Scientist: An aspartate on one of the target's helices sits among arginines and tyrosines from our nanobody. The target is a DUF5659 domain-containing protein from Clostridium, possibly just one domain of it.

Its sequence is: MKNTSKYYIIKNKDIATTIEVLTGQHPFMYPNKFEEGSFVYSFVNDEKFREIYDLVMDLLHKNANKK

The starting nanobody is: QVQLVESGGGLVQAGGSLRLSCAASGRSISKYVMGWYRQAPGKQRELVAAISSGGRTLYGDFVKGRFTISRGNAKNTVYLQMNSLSVEDTAVYYCAAARDDSYLGYLRNDDYMMYWGQGTQVTVSS

The two are predicted to dock like this:
């Protein structure tokens, strides 16, 4: 049944908010097991999510390189 | 979108070796963390190996130095060299990709992987 991930986890709150706005998904928020006091954001890992997330991450990397 | 296609699986005798390949298309894997997972019948899918975009690696505890993950970014391909195979290594092996994550330990949970291949069967006979 779980041959692929049904969900994908985003750790950065600002990125998660951006993805929520762009996809229309409302992620589940869970405590981060590896960093006490922070949260992770679980999204449905569908084709629309993956396309948008890749585009957002590409843009963030491009902007970081420009300073 | 990224498509991942595994190859190199098959039947091998215990003590033998196999090399798995994962060809990616659609996007370059240079900015992705890549991983191999496996699932034996009736068991949960578990991390075999992961490699960050910068070349850092993490292996599942059961690997014990027997397997090596590598990436050929110019060929958009990820490899898993498997040596000293035993019956316990029999499973379907999956290639997976995610956007780069600075701490590979998260990848022991497969919920951090964004793209998945269809898997290749590895069967180790005694």
């Amino acid at each position: 049944m779980k041959n692929t991930s049904k969900y994908y986890i985003i750790k950065n709150k600002d990125i998660a908010t951006t993805i929520e706005v762009l996809t229309g998904q409302h992620p589940f928020m869970y405590p981060n097991k590896f960093e006490e006091g922070s949260f992770v954001y679980s999204f449905v890992n569908d084709e629309k999510f993956r396309e948008i997330y890749d585009l957002v991450m590409d843009l963030l990397h491009k902007n970081a390189n420009k300073k | 979108q990224v498509q991942l296609v595994e190859s190199g699986g098959g039947l091998v005798q215990a003590g033998g070796s196999l090399r798995l390949s994962c060809a990616a298309s659609g996007r370059s894997i240079s900015k992705y963390v890549m991983g191999w997972y496996r699932q034996a019948p009736g068991k949960q899918r578990e991390l075999v190996a992961a490699i960050s975009s910068g070349g850092r690696t993490l292996y599942g505890d059961f690997v014990k130095g027997r397997f090596t993950i590598s990436r050929g970014n110019a060929k958009n391909t990820v490899y898993l060299q498997m040596n000293s195979l035993s019956v316990e290594d029999t499973a379907v092996y999956y290639c997976a990709a995610a956007r780069d994550d600075s701490y590979l330990g998260y990848l022991r949970n497969d919920d951090y992987m964004m793209y998945w291949g269809q898997g290749t069967q590895v069967t180790v006979s005694s």

Colleague: That is target Asp54, with each chain numbered sequentially rather than by an antibody scheme. Every structure and outcome here is computed, not measured in an assay.

Scientist: In the binder's CDR3, Asp111 rests against target Ile9, and their backbones share a hydrogen bond. Would the Asp111→Gly variant bind less well than the start?

Colleague: No, it is predicted to bind better, and becomes the best design so far. Glycine gives up the packing but keeps the backbone bond. Perhaps a charged side chain is costly beside this target strand.

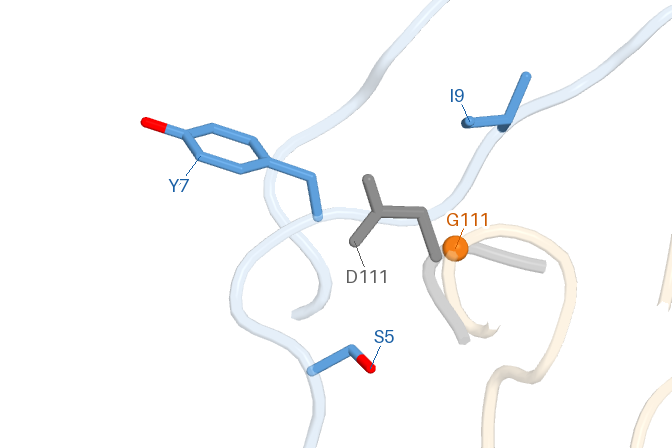
Asp111→Gly near target Ser5, Tyr7 and Ile9, with the old side chain gray, the new one orange and target residues blue. The close-ups each come from a single predicted structure, whose polar contacts are dashed; the description keeps to bonds found in a majority of the models.

Scientist: Also in CDR3, Ala98 touches target Tyr8, while Tyr106 meets target Lys11 and Phe34 and hydrogen-bonds to Asn32. Binder Met114 lies against target Tyr8, Arg50 and Tyr53, with a backbone bond to Asn45. Does Ala98→Ser/Tyr106→Glu/Met114→Ile outperform the best design so far?

Colleague: Yes, it does in the predictions, and all three edits carry forward. Ser98 only grazes target Tyr8. Glu106 stays on target Phe34 and forms a salt bridge with Lys11, while Ile114 keeps methionine's contacts and adds target Phe49. Charge pairing and fuller hydrophobic packing may both help, but no single edit can take the credit.

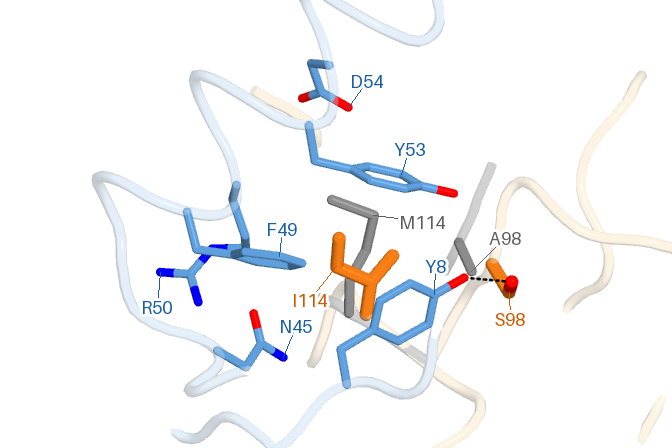
Met114→Ile and Ala98→Ser with target Tyr8, Asn45, Phe49, Arg50, Tyr53 and Asp54.

Scientist: Tyr115, at the end of CDR3, leans on target Arg50 and Asp54 and hydrogen-bonds to the latter. Is Tyr115→Arg an upgrade?

Colleague: No, a large predicted downgrade. The variant has no reliable pose, so its contacts are unknown. Arginine might seem a good partner for target Asp54, but it removes the ring and could bring positive charge close to target Arg50.

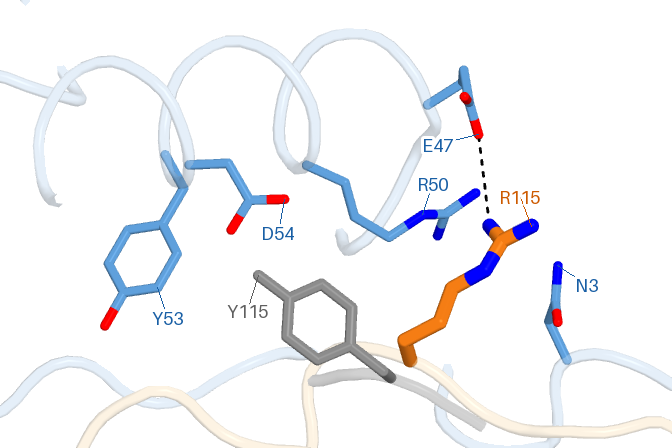
Tyr115→Arg with target Arg50, Tyr53 and Asp54 among the residues shown.

Scientist: Binder Ser98 only brushes target Tyr8. Would the Ser98→Thr variant bind less well than the best design so far?

Colleague: Yes, it is expected to bind less well, so serine stays. Threonine hydrogen-bonds to target Tyr8, but the binder's neighbouring Arg99 loses its packing on target Tyr53 and its salt bridge to Asp54. A side chain that branches close to the backbone may disturb the loop.

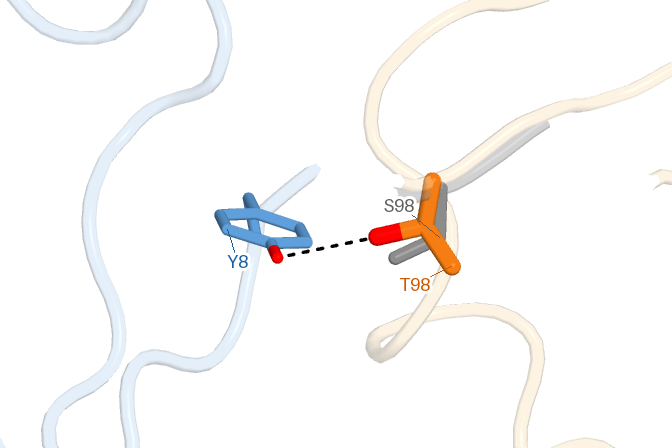
Ser98→Thr beside target Tyr8.

Scientist: Arg27 in CDR1 lies against target Asp54 and forms a salt bridge with Asp58. Does Arg27→Tyr outperform the best design so far?

Colleague: No, it is predicted to underperform by a wide margin, and no trustworthy pose emerges. A neutral ring probably cannot replace a positive charge facing this acidic stretch of helix.

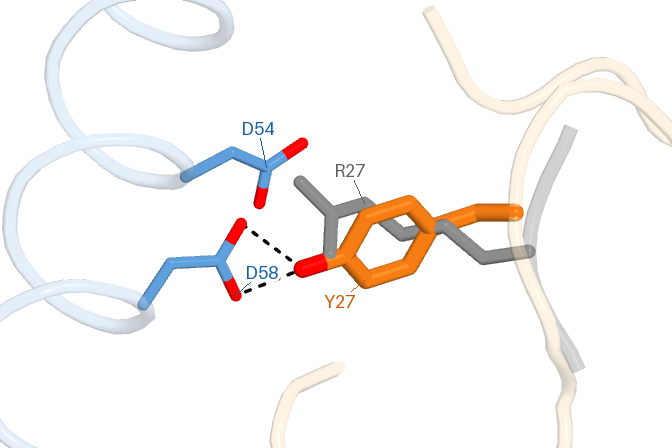
Arg27→Tyr with target Asp54 and Asp58.

Scientist: Binder Ser98 skims target Tyr8, and Tyr103 in CDR3 rests on target Phe34. Binder Ile114 sits among target Tyr8, Phe49, Arg50 and Tyr53. Is Ser98→Ile/Tyr103→Gly/Ile114→Leu an upgrade?

Colleague: No, the prediction is a steep downgrade, and none of these is kept. Ile98 packs against target Tyr8, Gly103 leaves target Phe34 and just reaches Lys11, and Leu114 keeps isoleucine's partners. Among other shifts, binder Asp100 loses its salt bridge to target Lys11. Isoleucine at 98 branches as threonine does, which could matter, but the edits are not separated here.

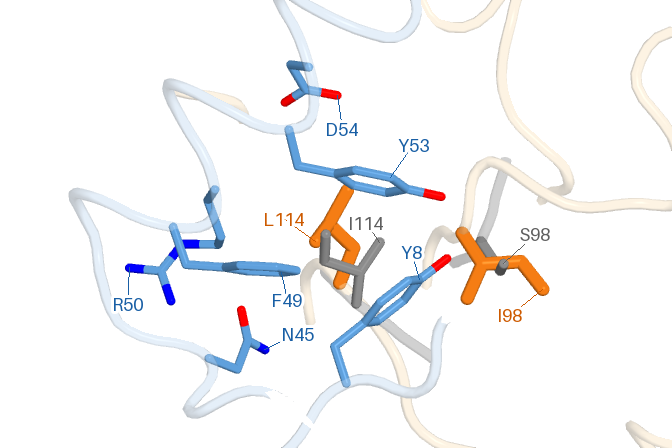
Ile114→Leu and Ser98→Ile with target Tyr8, Asn45, Phe49, Arg50, Tyr53 and Asp54.

Scientist: Asp110 in CDR3 makes only glancing contact with target Ser5. Would the Asp110→Glu variant bind less well?

Colleague: No, it is predicted to bind better, and is now the best design so far. Glu110 settles against target Ser5. Binder Met113 gains a backbone hydrogen bond to that serine, and framework Trp116 bonds to it too while touching target Asn3. The charge is unchanged, so the extra reach probably helps seat this target loop.

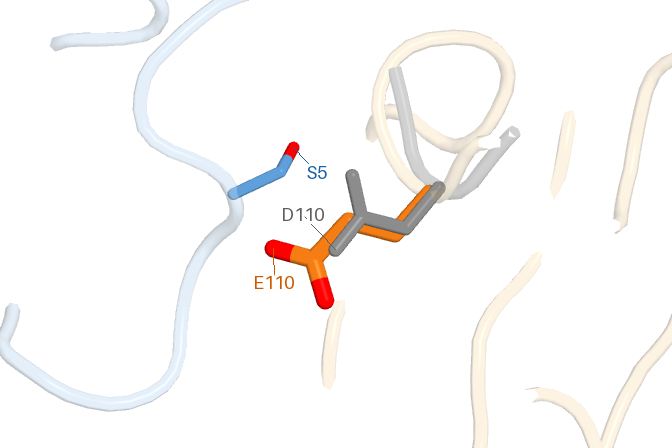
Asp110→Glu beside target Ser5.

Scientist: Binder Tyr103 still rests on target Phe34. Does Tyr103→Gly alone outperform the best design so far?

Colleague: No, they are predicted to perform alike, and tyrosine stays. Glycine loses the contact with target Phe34 and merely grazes Lys11. That suggests the ring is dispensable, and that this edit alone is unlikely to explain the earlier triple variant's result.

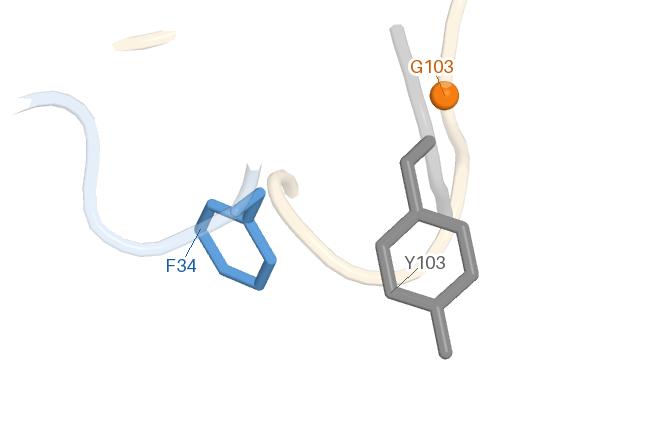
Tyr103→Gly beside target Phe34.

Scientist: With Glu110 in place, binder Arg27 still touches target Asp54 and pairs with Asp58. Is Arg27→Tyr an upgrade in this setting?

Colleague: No, again a large predicted downgrade. Tyrosine finds no lasting contact with the target. Binder Asp100 also loses its salt bridge to target Lys11, and binder Trp116 its hydrogen bond to target Ser5. The repeat strengthens the inference that arginine's charge pairing helps anchor the nanobody.

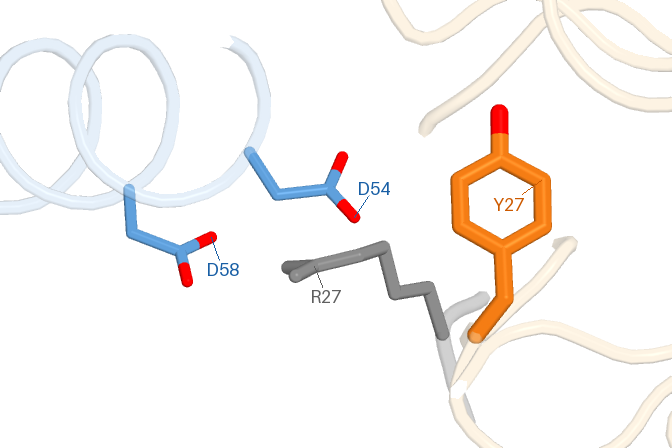
Arg27→Tyr shown with target Asp54 and Asp58.

Scientist: Binder Glu106 pairs with target Lys11 and touches Phe34, and binder Gly111 bonds to the backbone of target Ile9. Binder Ile114 fills the patch of target Tyr8, Phe49, Arg50 and Tyr53. Would Glu106→Tyr/Gly111→Asn/Ile114→Ala bind less well?

Colleague: Yes, far less well, by prediction. Tyr106 trades the salt bridge for packing and a hydrogen bond to target Asn32. Asn111 keeps the backbone bond and touches target Tyr7 and Ile9, while Ala114 no longer reaches target Phe49 or Tyr53. The lost charge pair and thinner hydrophobic contact are both plausible causes, though their shares are unknown.

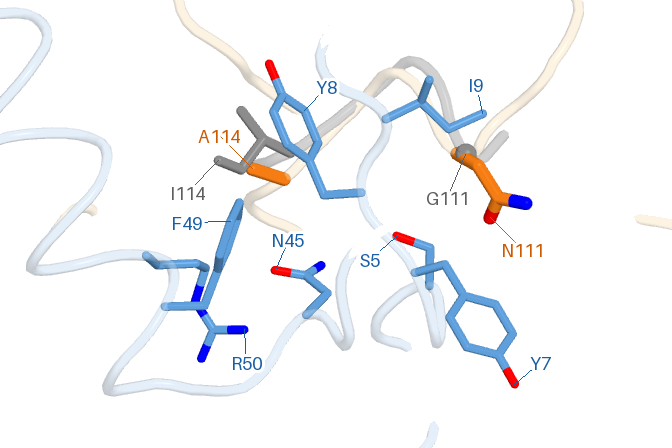
Ile114→Ala and Gly111→Asn with target Ser5, Tyr7, Tyr8, Ile9, Asn45, Phe49 and Arg50.

Scientist: Arg99 in CDR3 lies along target Tyr53 and Met57, with salt bridges to Asp54 and Asp58. Does Arg99→Asp outperform the best design so far?

Colleague: No, its predicted binding is far worse. Asp99 is left with a hydrogen bond to target Tyr53, and the nanobody shifts position. The target's aspartates probably repel the new negative charge.

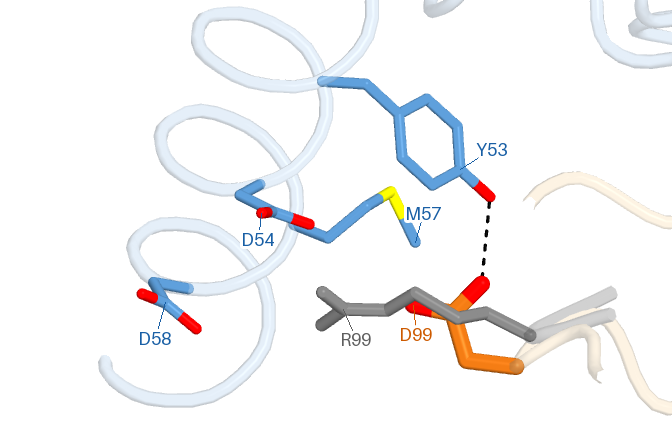
Arg99→Asp with target Tyr53, Asp54, Met57 and Asp58.

Scientist: Binder Gly111 holds target Ile9 through the backbone alone. Is Gly111→Leu an upgrade?

Colleague: No, more of a predicted sidegrade, so glycine stays. Leucine keeps the bond and adds packing against target Tyr7 and Ile9, with no clear benefit. Since a larger residue fits, glycine's earlier gain more likely comes from removing aspartate than from being small.

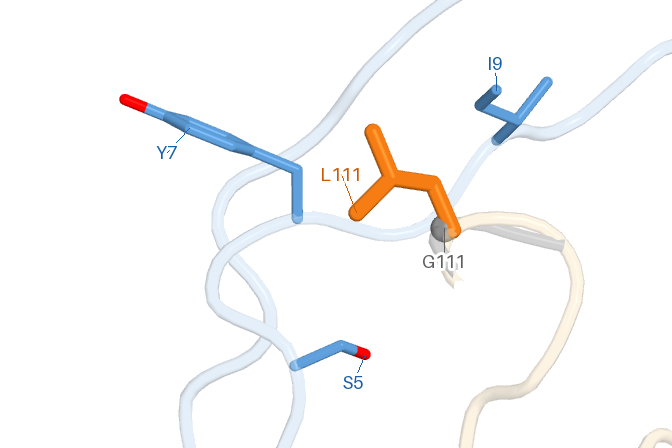
Gly111→Leu with target Ser5, Tyr7 and Ile9.

Scientist: Back to binder Tyr103, against target Phe34. Would the Tyr103→Ile variant bind less well than the best design so far?

Colleague: Yes, it is expected to bind much less well. Like glycine, isoleucine leaves target Phe34 and hardly reaches Lys11, so that loss does not explain the result. However, binder Asp100 loses its salt bridge to target Lys11, and binder Glu110 and Met113 lose their hold on target Ser5. Isoleucine's branching may bend CDR3 in a way that tyrosine and glycine do not.

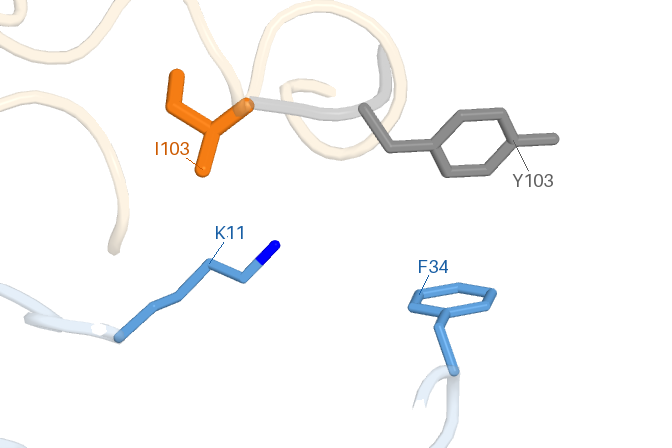
Tyr103→Ile with target Lys11 and Phe34.

Scientist: Binder Glu106 has its salt bridge to target Lys11 and lies against Phe34. Does Glu106→Gly outperform the best design so far?

Colleague: No, it underperforms heavily in the predictions. Glycine cannot pair with target Lys11 and scarcely meets Phe34. The glutamate side chain seems to matter, although glycine may also loosen the loop.

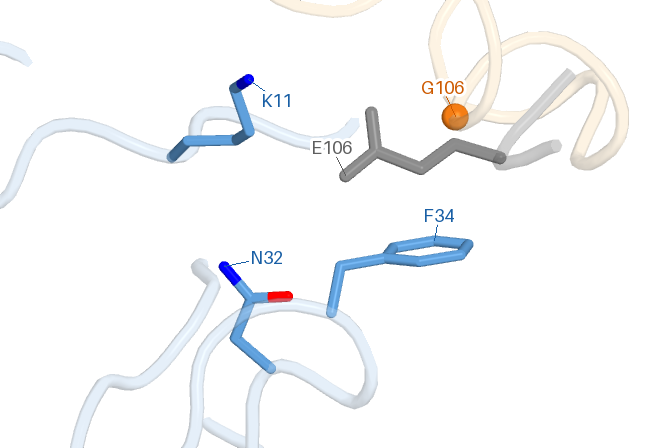
Glu106→Gly with target Lys11, Asn32 and Phe34.

Scientist: Binder Arg99 spans target Tyr53, Met57, Asp54 and Asp58. Is Arg99→Leu an upgrade?

Colleague: No, it is modelled as a sidegrade, and arginine stays. Of those contacts, leucine keeps only target Met57. The salt bridges therefore look replaceable, perhaps by hydrophobic contact, and aspartate's penalty probably reflects more than their loss.

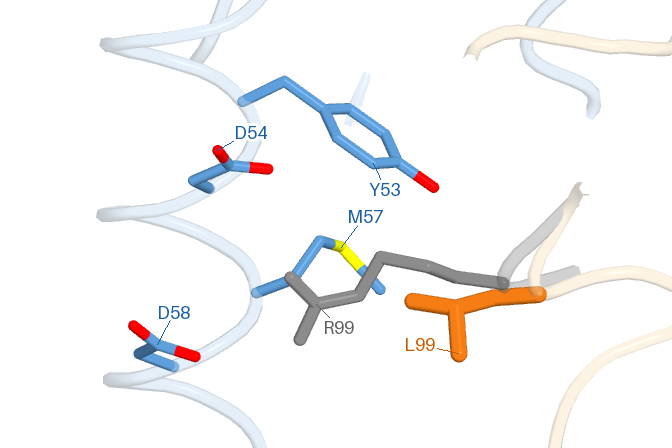
Arg99→Leu with target Tyr53, Asp54, Met57 and Asp58.

Scientist: In the best design so far, binder Ser98 hydrogen-bonds to target Tyr8. Would the Ser98→Arg variant bind less well?

Colleague: No, it is predicted to bind about as well, and serine is retained. Arginine only skims target Tyr8, and binder Asp100 loses its salt bridge to target Lys11, so neither bond seems essential. Shape near the backbone may count for more than size at this position.

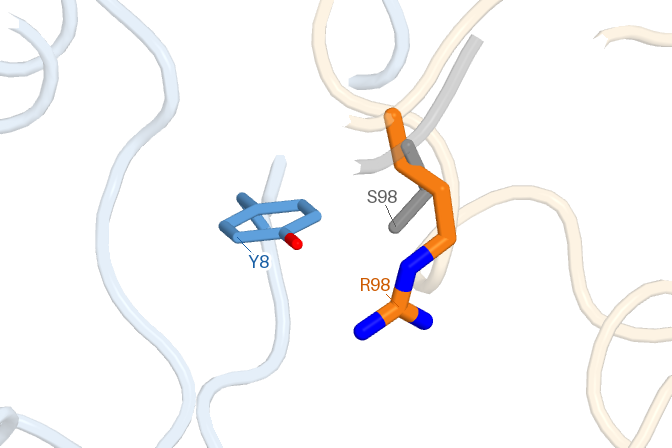
Ser98→Arg beside target Tyr8.

Scientist: Which design comes out best overall?

Colleague: The one carrying Ala98→Ser/Tyr106→Glu/Asp110→Glu/Asp111→Gly/Met114→Ile. It is predicted to bind far better than the start, and its interface is modelled with confidence.

Its sequence is: QVQLVESGGGLVQAGGSLRLSCAASGRSISKYVMGWYRQAPGKQRELVAAISSGGRTLYGDFVKGRFTISRGNAKNTVYLQMNSLSVEDTAVYYCAASRDDSYLGELRNEGYMIYWGQGTQVTVSS

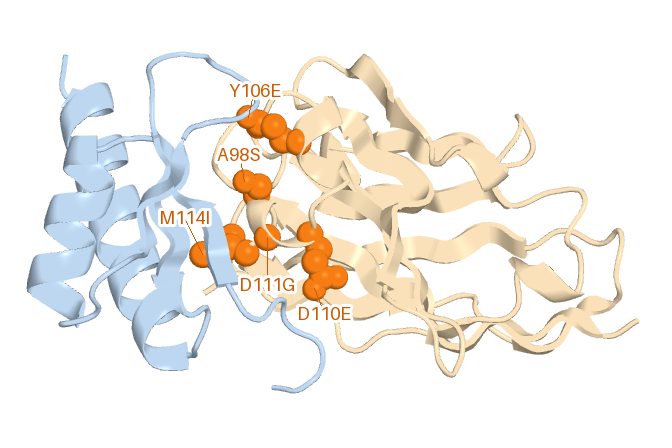
The whole final complex, with the target pale blue, the binder pale orange and side chains that differ from the start as orange spheres.

Scientist: So what does this target want from a binder?

Colleague: The predictions favor arginine at binder position 27 facing target Asp58, tyrosine at 115 against target Asp54, and glutamate at 106 paired with target Lys11. At 110 they prefer glutamate to aspartate for reaching target Ser5. At 111 they favor an uncharged residue, glycine or leucine, whose backbone pairs with target Ile9. Isoleucine at 114 fits the aromatic patch of target Tyr8, Phe49 and Tyr53, though no variant isolates its contribution.

Other binder positions allow some choice: serine or arginine at 98, arginine or leucine at 99, and tyrosine or glycine at 103. The predictions disfavor aspartate at 99, beside the target's acidic helix, and at 111, beside its strand. They also disfavor threonine at 98 and isoleucine at 103, where branching next to the backbone may cost contacts elsewhere along CDR3.